The target is PilZ, a pilus assembly protein from a Francisellaceae bacterium. The site on it combines a short helix, the largely hydrophobic loop that follows, a pair of aromatic residues on nearby strands and a stretch near the C-terminus.

Target sequence: MSEDTAEAKNVISIAIKDKSVLYAAYMPFVKEGGLFIPTKKPFSIGQKLSLMITLLEDPEKFPIEAEVVWCTPSGAQANRAAGIGLQFTGGESSALKRKIEGLLVTSLQSDKPTHTL

The binder is a nanobody, which starts as: EVQLVESGGGLVQPGGSLRLSCAASGRTSDIYVMGWFRQAPGQEREFVALINLILNTADYSDSAKGRFTISRDNAKNTVYLQMNSLKPEDTGVYFCAAVSKSSPGFWYWGQGTQVTVSS

Here is the predicted structure of the unmutated complex.
Amino acid sequence: MSEDTAEAKNVISIAIKDKSVLYAAYMPFVKEGGLFIPTKKPFSIGQKLSLMITLLEDPEKFPIEAEVVWCTPSGAQANRAAGIGLQFTGGESSALKRKIEGLLVTSLQSDKPTHTL
Amino acid sequence: EVQLVESGGGLVQPGGSLRLSCAASGRTSDIYVMGWFRQAPGQEREFVALINLILNTADYSDSAKGRFTISRDNAKNTVYLQMNSLKPEDTGVYFCAAVSKSSPGFWYWGQGTQVTVSS
């Protein structure tokens, strides 16, 4: 038996400072929402991660749990270091999803409410 | 596996209008974001307008709001940028950009079309 099973988790801090970067990173087609994170670090599909997310100029931090559902398939470069797709699974992920979708909703129909999310 | 071809750039006087077009080909059913960036000489490529094809929403940079309109033609896999009230500061190369479900987080880019606003 090992007594080193304590909750020694690495919390990955991610700041998305640009709305156009957020547009590319947010995966609305993933159930419960997801984010693509550029990284050189190797991850495996199915791996569970704890993250701290900040968006744009908002100082609010979103602690979330996510699962790796995608790894970049680019085999010619630094494989698995290009990035990962995460599916939100827990923490404040529902609040994060609502915040992201509110930030990405704009006035295509200028006379309609666009930030109720 | 996604190709983007821009058209509609050119020389226009201040206050004028241009309509840019971007035709997507290849695996277009996987595209969920399309839009436009621009780059002036010596500057970084900057966001102009984007449309999310799943959420059916658009977003604009501060410099584009009120003057530019992004729209799409689903039947032709084409996105347009209507640019009105053009200013010399709008001069640059305009790039069509897209994000695909098969490569999330990465932009596909067209070759760019030159827009020059000058008297």
């Amino acid at each position: 038996m090992s007594e080193d099973t304590a909750e020694a988790k690495n919390v990955i801090s991610i700041a998305i400072k640009d709305k156009s970067v957020l547009y590319a990173a947010y995966m609305p087609f993933v159930k419960e929402g997801g984010l693509f994170i550029p990284t050189k670090k190797p991850f495996s599909i199915g791996q569970k991660l704890s993250l701290m997310i900040t968006l744009l100029e908002d100082p609010e931090k979103f602690p979330i749990e996510a699962e790796v559902v995608w790894c970049t398939p680019s085999g010619a470069q630094a494989n698995r270091a290009a990035g990962i797709g995460l599916q939100f699974t827990g923490g404040e992920s529902s609040a994060l999803k609502r915040k992201i979708e509110g930030l990405l909703v704009t006035s295509l129909q200028s006379d309609k409410p666009t930030h109720t999310l | 596996e996604v190709q983007l071809v821009e058209s509609g750039g050119g020389l226009v006087q201040p206050g004028g209008s241009l309509r840019l077009s971007c035709a997507a080909s290849g695996r277009t059913s996987d595209i969920y974001v399309m839009g436009w960036f621009r780059q002036a000489p010596g500057q970084e490529r900057e966001f102009v307008a984007l449309i999310n094809l799943i959420l059916n929403t658009a977003d604009y940079s501060d410099s584009a709001k009120g003057r530019f309109t992004i729209s799409r033609d689903n039947a032709k896999n084409t996105v347009y940028l209507q640019m009105n009230s053009l200013k010399p500061e709008d001069t640059g190369v305009y790039f069509c950009a897209a994000v695909s479900k098969s490569s999330p987080g990465f932009w596909y880019w067209g070759q760019g079309t030159q827009v020059t606003v000058s008297s």

Residues are numbered sequentially along each chain, not by an antibody scheme. Every structure and outcome here is computed rather than measured, with effects judged by comparing predicted interfaces.

The first variant makes two substitutions in the binder, L50M and F106Y. Leu50, in CDR2, rests against the target's Ser20 and Tyr23, while Phe106, in CDR3, lies against the target's Phe36. The prediction is that the pair strengthens binding, so both are carried forward. Met50 keeps the contact with Tyr23, which the binder's Phe47 now touches too, and Tyr106 shifts to the target's Asn79 and Arg80. A flexible methionine may fit better around Tyr23, and tyrosine may suit polar neighbours, but this variant cannot separate the two effects.

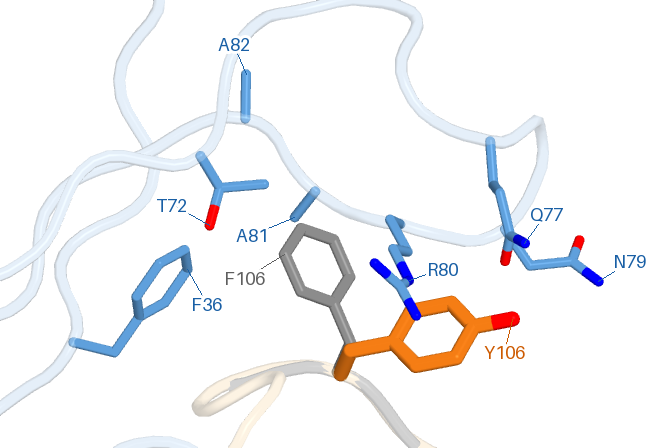
F106Y near the target's Phe36, Asn79 and Arg80, with the old side chain in gray, the new one in orange and target residues in blue. In every panel, a dashed line is a polar contact in that particular model; some don't hold up in repeat predictions, and the text doesn't count them.

Next comes S103E in CDR3, where Ser103 forms a hydrogen bond with the target's Arg80. Next to the best design so far, this variant is predicted to bind better, and it is kept. Glu103 lies along Arg80, forms a salt bridge with it and hydrogen-bonds to the target's Gln77. Pairing opposite charges is the likely benefit, though contacts also appear elsewhere, including a backbone hydrogen bond between the binder's Ala58 and the target's Val105.

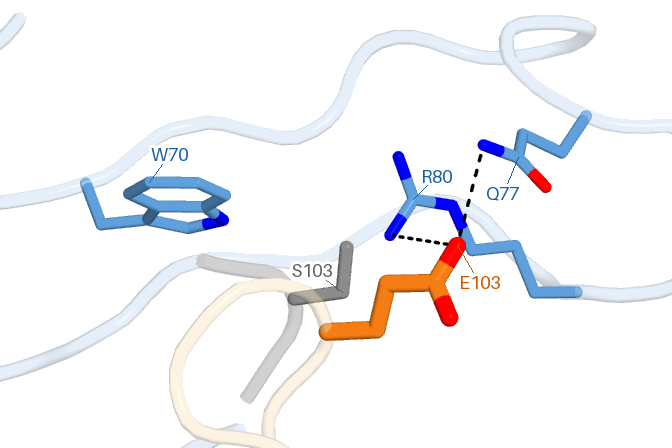
S103E beside the target's Trp70, Gln77 and Arg80.

Y106H replaces the CDR3 tyrosine that leans on the same Arg80. With this substitution, the modelled association seems to deteriorate, so Tyr106 stays. His106 still touches Arg80 and even adds a hydrogen bond to it, so the contacts alone don't explain the loss. Perhaps the larger six-membered ring makes a better surface for the arginine.

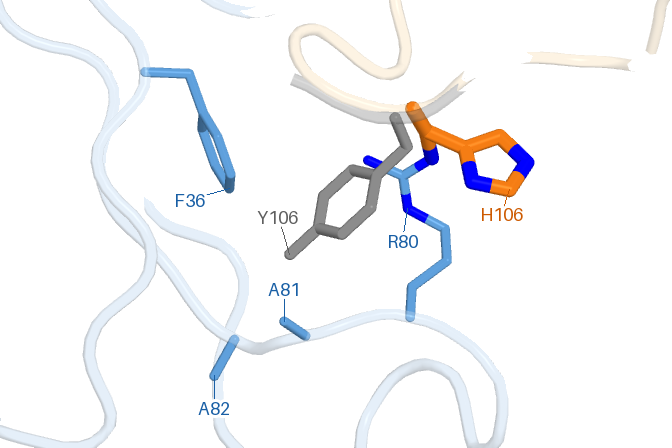
Y106H with the target's Phe36, Arg80, Ala81 and Ala82.

The next variant combines D59E and P104Y. Asp59, in CDR2, makes a salt bridge with the target's Lys19 and a hydrogen bond with its Tyr23. Pro104, in CDR3, nestles among the target's Met27, Phe36 and Trp70. The pair is expected to weaken binding greatly and is dropped. The nanobody can no longer be placed reliably on the target. Tyrosine may be too bulky for the hydrophobic patch, or glutamate too long for its partners, or both.

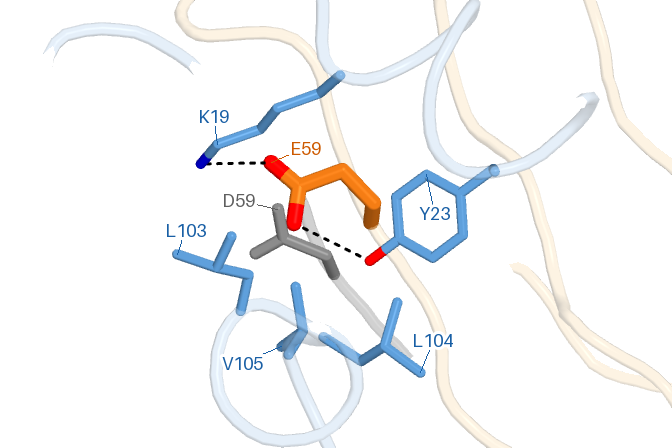
D59E near the target's Lys19, Tyr23 and Val105.

G105R puts an arginine in place of the CDR3 glycine whose backbone hydrogen-bonds to that of the target's Ala24. Compared with the best design so far, this variant has far worse predicted binding, and Gly105 remains. The modelled complex is too uncertain to show what the arginine touches. Having no side chain, glycine can come very close to another backbone and bend in ways other residues find difficult, and the loop probably relies on one or both of those abilities.

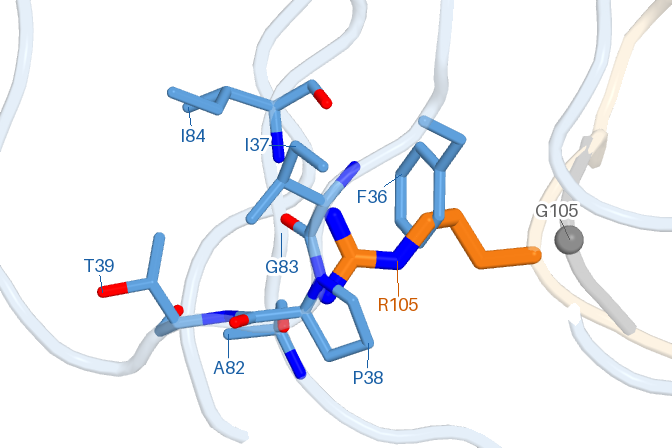
G105R, laid onto the earlier design's pose, near the target's Phe36, Ile37, Pro38 and Ala82.

A58T changes the CDR2 alanine whose backbone pairs with that of the target's Val105. With threonine here, the computed association deteriorates sharply, and Ala58 stays. The backbone of Thr58 bonds to the target's Ser107 instead, and the binder loses the contacts from its Glu103 to the target's Gln77 and from its Trp107 to the target's Ser20. In this design, the branched side chain may shift how the two backbones line up.

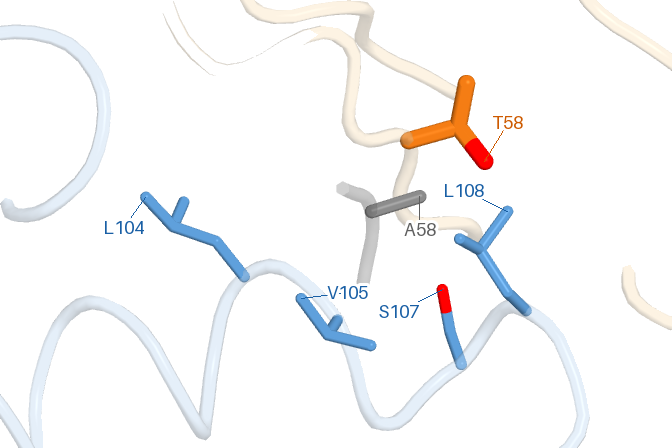
A58T alongside the target's Leu104, Val105, Ser107 and Leu108.

Another variant pairs A58M with D59E, altering the binder residue that bonds to the target's Val105 and the adjacent aspartate, which engages the target's Lys19 and Tyr23. Together they are predicted to weaken binding by a wide margin, and neither is kept. No dependable arrangement emerges from which to read new contacts. Longer side chains may disturb a closely fitted stretch of CDR2. D59E has now featured in two large losses, but each time with a partner, so the blame cannot be assigned to it alone.

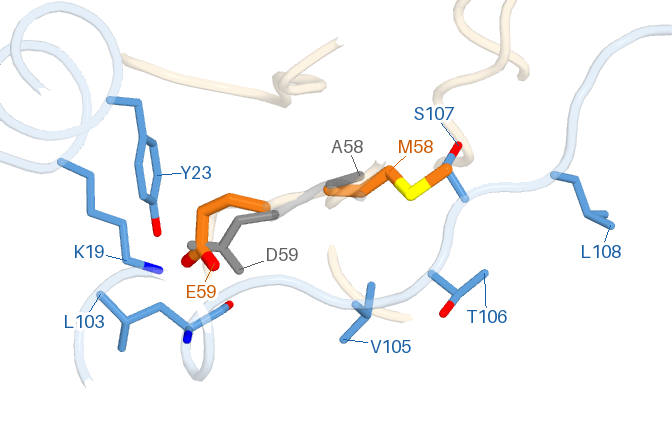
A58M and D59E, placed on the earlier design's pose, with the target's Lys19, Tyr23, Val105 and Ser107.

Back in CDR3, P104V swaps the proline that sits among the target's Met27, Phe36 and Trp70 for another small hydrophobic residue. Against the best design so far, the variant is modelled as binding worse, so the proline is retained. Val104 still meets Met27 and Phe36 and picks up the target's Ala25 and Phe29, but it gives up Trp70, and the binder's Glu103 loses its bond to the target's Gln77. Proline rings often stack well on tryptophan, and they also stiffen a loop. Either property could matter more here than simply being hydrophobic.

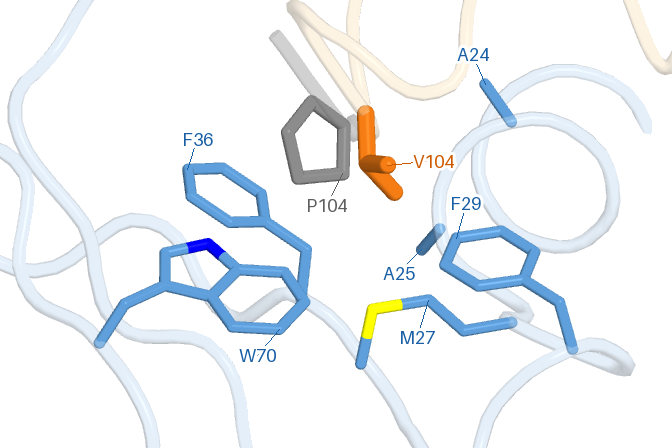
P104V among the target's Ala25, Met27, Phe29, Phe36 and Trp70.

A58P brings a proline into CDR2, at the alanine that pairs with the backbone of the target's Val105. With it, the predicted association falls off steeply, and the substitution is discarded. The binder's position on the target becomes uncertain, so any reason is an inference. Proline has no amide hydrogen to donate and restricts the shape of the chain, both of which would work against a backbone pairing.

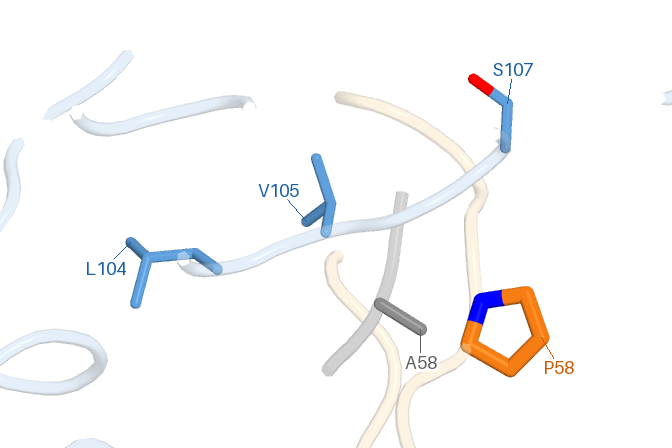
A58P next to the target's Leu104, Val105 and Ser107.

One position earlier in CDR2, T57K replaces a threonine that rests on the target's Leu104 and Val105. This substitution is expected to strengthen binding, and it joins L50M, S103E and F106Y in the best design so far. Lys57 touches the same two residues and forms no new salt bridge, while the binder's Glu103 loses its hydrogen bond to the target's Gln77. The contacts therefore don't account for the gain. One possibility is that the long, unbranched stem of lysine lies more comfortably across the two hydrophobic side chains.

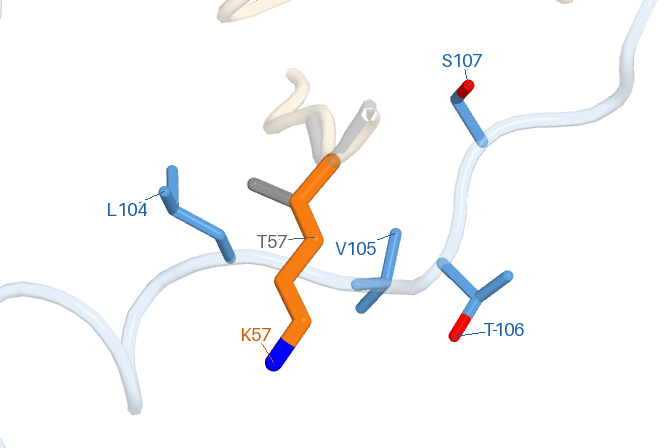
T57K beside the target's Leu104, Val105, Thr106 and Ser107.

G105E introduces a negative charge at the CDR3 glycine that bonds to the backbone of the target's Ala24. Next to the best design so far, this variant is predicted to bind far worse, and it is set aside. It yields no trustworthy picture of the complex. Since arginine and glutamate fare alike despite their opposite charges, the trouble is more likely added bulk or lost backbone freedom than the sign of the charge.

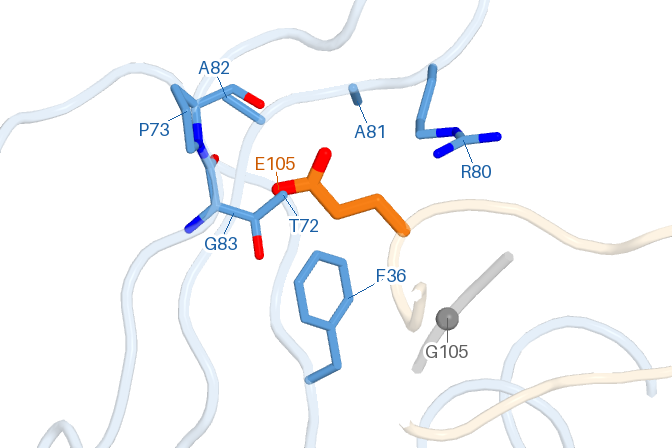
G105E, overlaid on the earlier design's pose, near the target's Phe36, Thr72, Arg80 and Ala82.

A58T is now made in the design that carries Lys57, where Ala58 still pairs with the target's Val105. This time the modelled association seems to hold, and with no clear gain the alanine stays. Thr58 preserves the backbone pairing, adds another hydrogen bond to the backbone of Val105 and touches the target's Ser107. The same substitution was very costly next to the binder's Thr57, so its effect depends on its neighbour. What seems to matter is whether the pairing with Val105 survives.

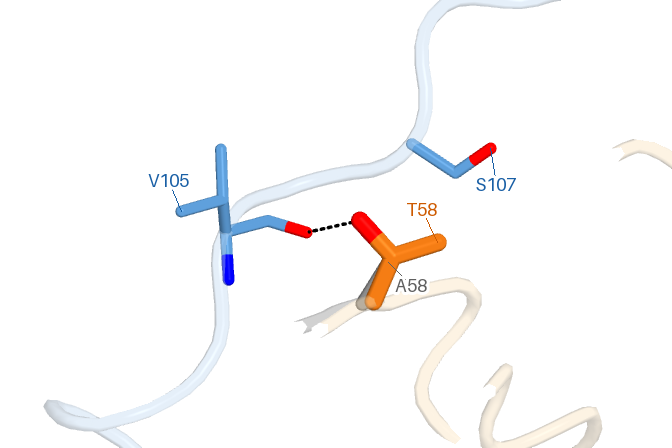
A58T with the target's Val105 and Ser107.

Y106F removes the hydroxyl from the CDR3 tyrosine lying against the target's Arg80, restoring the starting residue. The prediction is that binding is essentially unchanged, and Tyr106 is left in place. Phe106 only grazes the target's Ala24 and Arg80, so the hydroxyl appears to contribute little in this design. That hints that L50M mattered more in the first variant, although the binder has changed at two other positions since then.

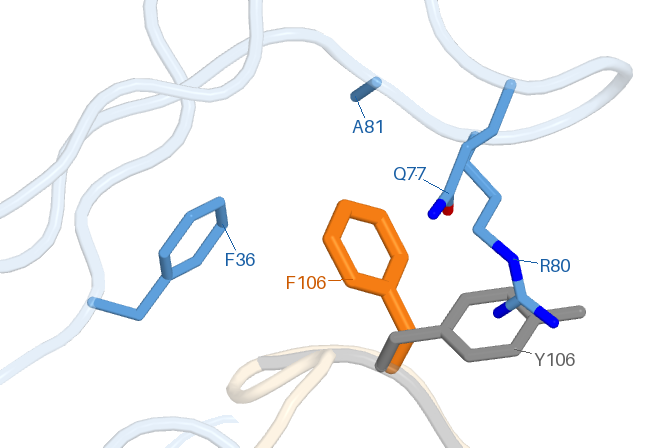
Y106F near the target's Phe36, Gln77, Arg80 and Ala81.

K57R exchanges one long, positively charged side chain for another where CDR2 lies over the target's Leu104 and Val105. The variant is computed to bind about as well as the best design so far, which keeps its lysine. Arg57 holds both contacts and adds hydrogen bonds to the backbone of the target's Glu101 and Leu104. These bring no evident benefit, perhaps because they only replace bonds to water. The result fits the idea that the long stem shared by both residues is the useful part.

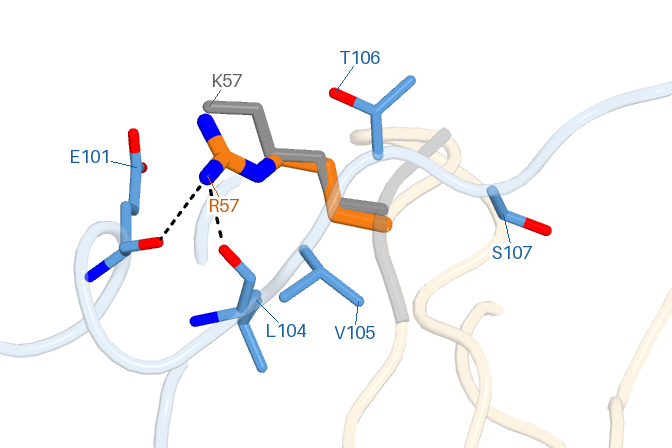
K57R alongside the target's Glu101, Leu104 and Val105.

Two CDR3 substitutions come together in K101N and G105K. The binder's Lys101 lies against the target's Phe29, and its Gly105 makes the backbone bond to the target's Ala24. With this pair, the predicted association deteriorates severely, and both are dropped. The complex is too poorly defined to reveal new contacts. Losing the glycine could be enough to explain this, given the earlier substitutions there, so the effect of K101N itself is unknown.

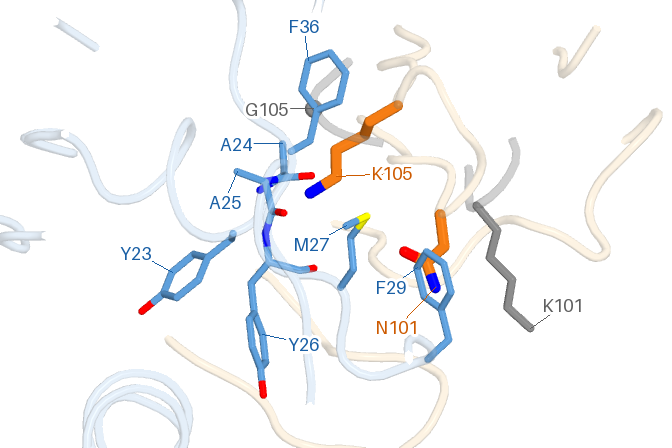
K101N and G105K, set onto the earlier design's pose, with the target's Ala24, Met27, Phe29 and Phe36.

G105P trades that same glycine, the backbone partner of the target's Ala24, for proline. It is expected to weaken binding greatly, so Gly105 stays. Again the nanobody finds no convincing placement. Proline is compact and uncharged, but it adds a ring, removes the amide hydrogen and fixes the backbone angle, any of which could keep the loop from settling against the target's helix.

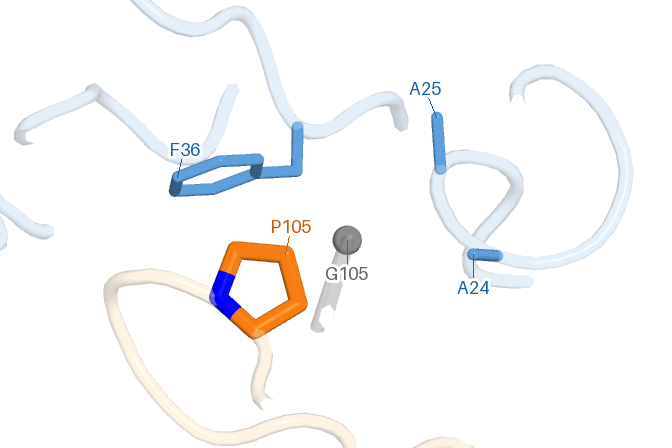
G105P, superimposed on the earlier design's pose, by the target's Ala24, Ala25 and Phe36.

The best design overall carries L50M, T57K, S103E and F106Y. It is predicted to bind far better than the starting nanobody, and its interface is modelled with confidence.

Final sequence: EVQLVESGGGLVQPGGSLRLSCAASGRTSDIYVMGWFRQAPGQEREFVAMINLILNKADYSDSAKGRFTISRDNAKNTVYLQMNSLKPEDTGVYFCAAVSKSEPGYWYWGQGTQVTVSS

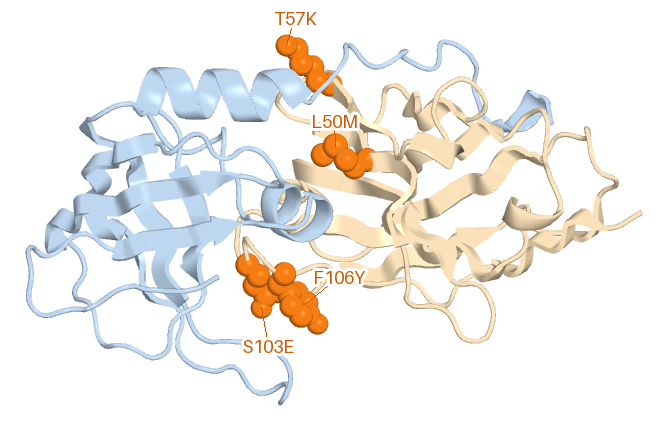
The whole final complex, with the target in pale blue, the binder in pale orange and the side chains that differ from the start as orange spheres.

Against this target, the predictions favor a binder that preserves two backbone pairings, one from its Gly105 to the target's Ala24 and one from its Ala58 to the target's Val105. In CDR3, they favor a glutamate at 103 to meet the target's Arg80, a proline at 104 for the patch formed by the target's Met27, Phe36 and Trp70, and a glycine at 105. Position 106 does about equally well with tyrosine or phenylalanine, and less well with histidine.

In CDR2, the models prefer a long side chain, lysine or arginine, at 57, lying across the target's Leu104 and Val105. Alanine is the safest choice at 58, where threonine is tolerated beside Lys57 but not beside Thr57. Aspartate at 59 is worth keeping for the target's Lys19 and Tyr23, as is methionine at 50 for that same tyrosine, although neither position is varied on its own. The binder's Tyr32 and Ile54 cover the target's Pro28 and Phe29 in both the starting and final designs, and alternatives to them are untested.

Above all, the predictions argue against replacing the binder's Gly105 or putting proline at 58. They also suggest caution with larger side chains at 58, 59 and 104, which appear only in pairs and each time in a variant with much weaker modelled binding.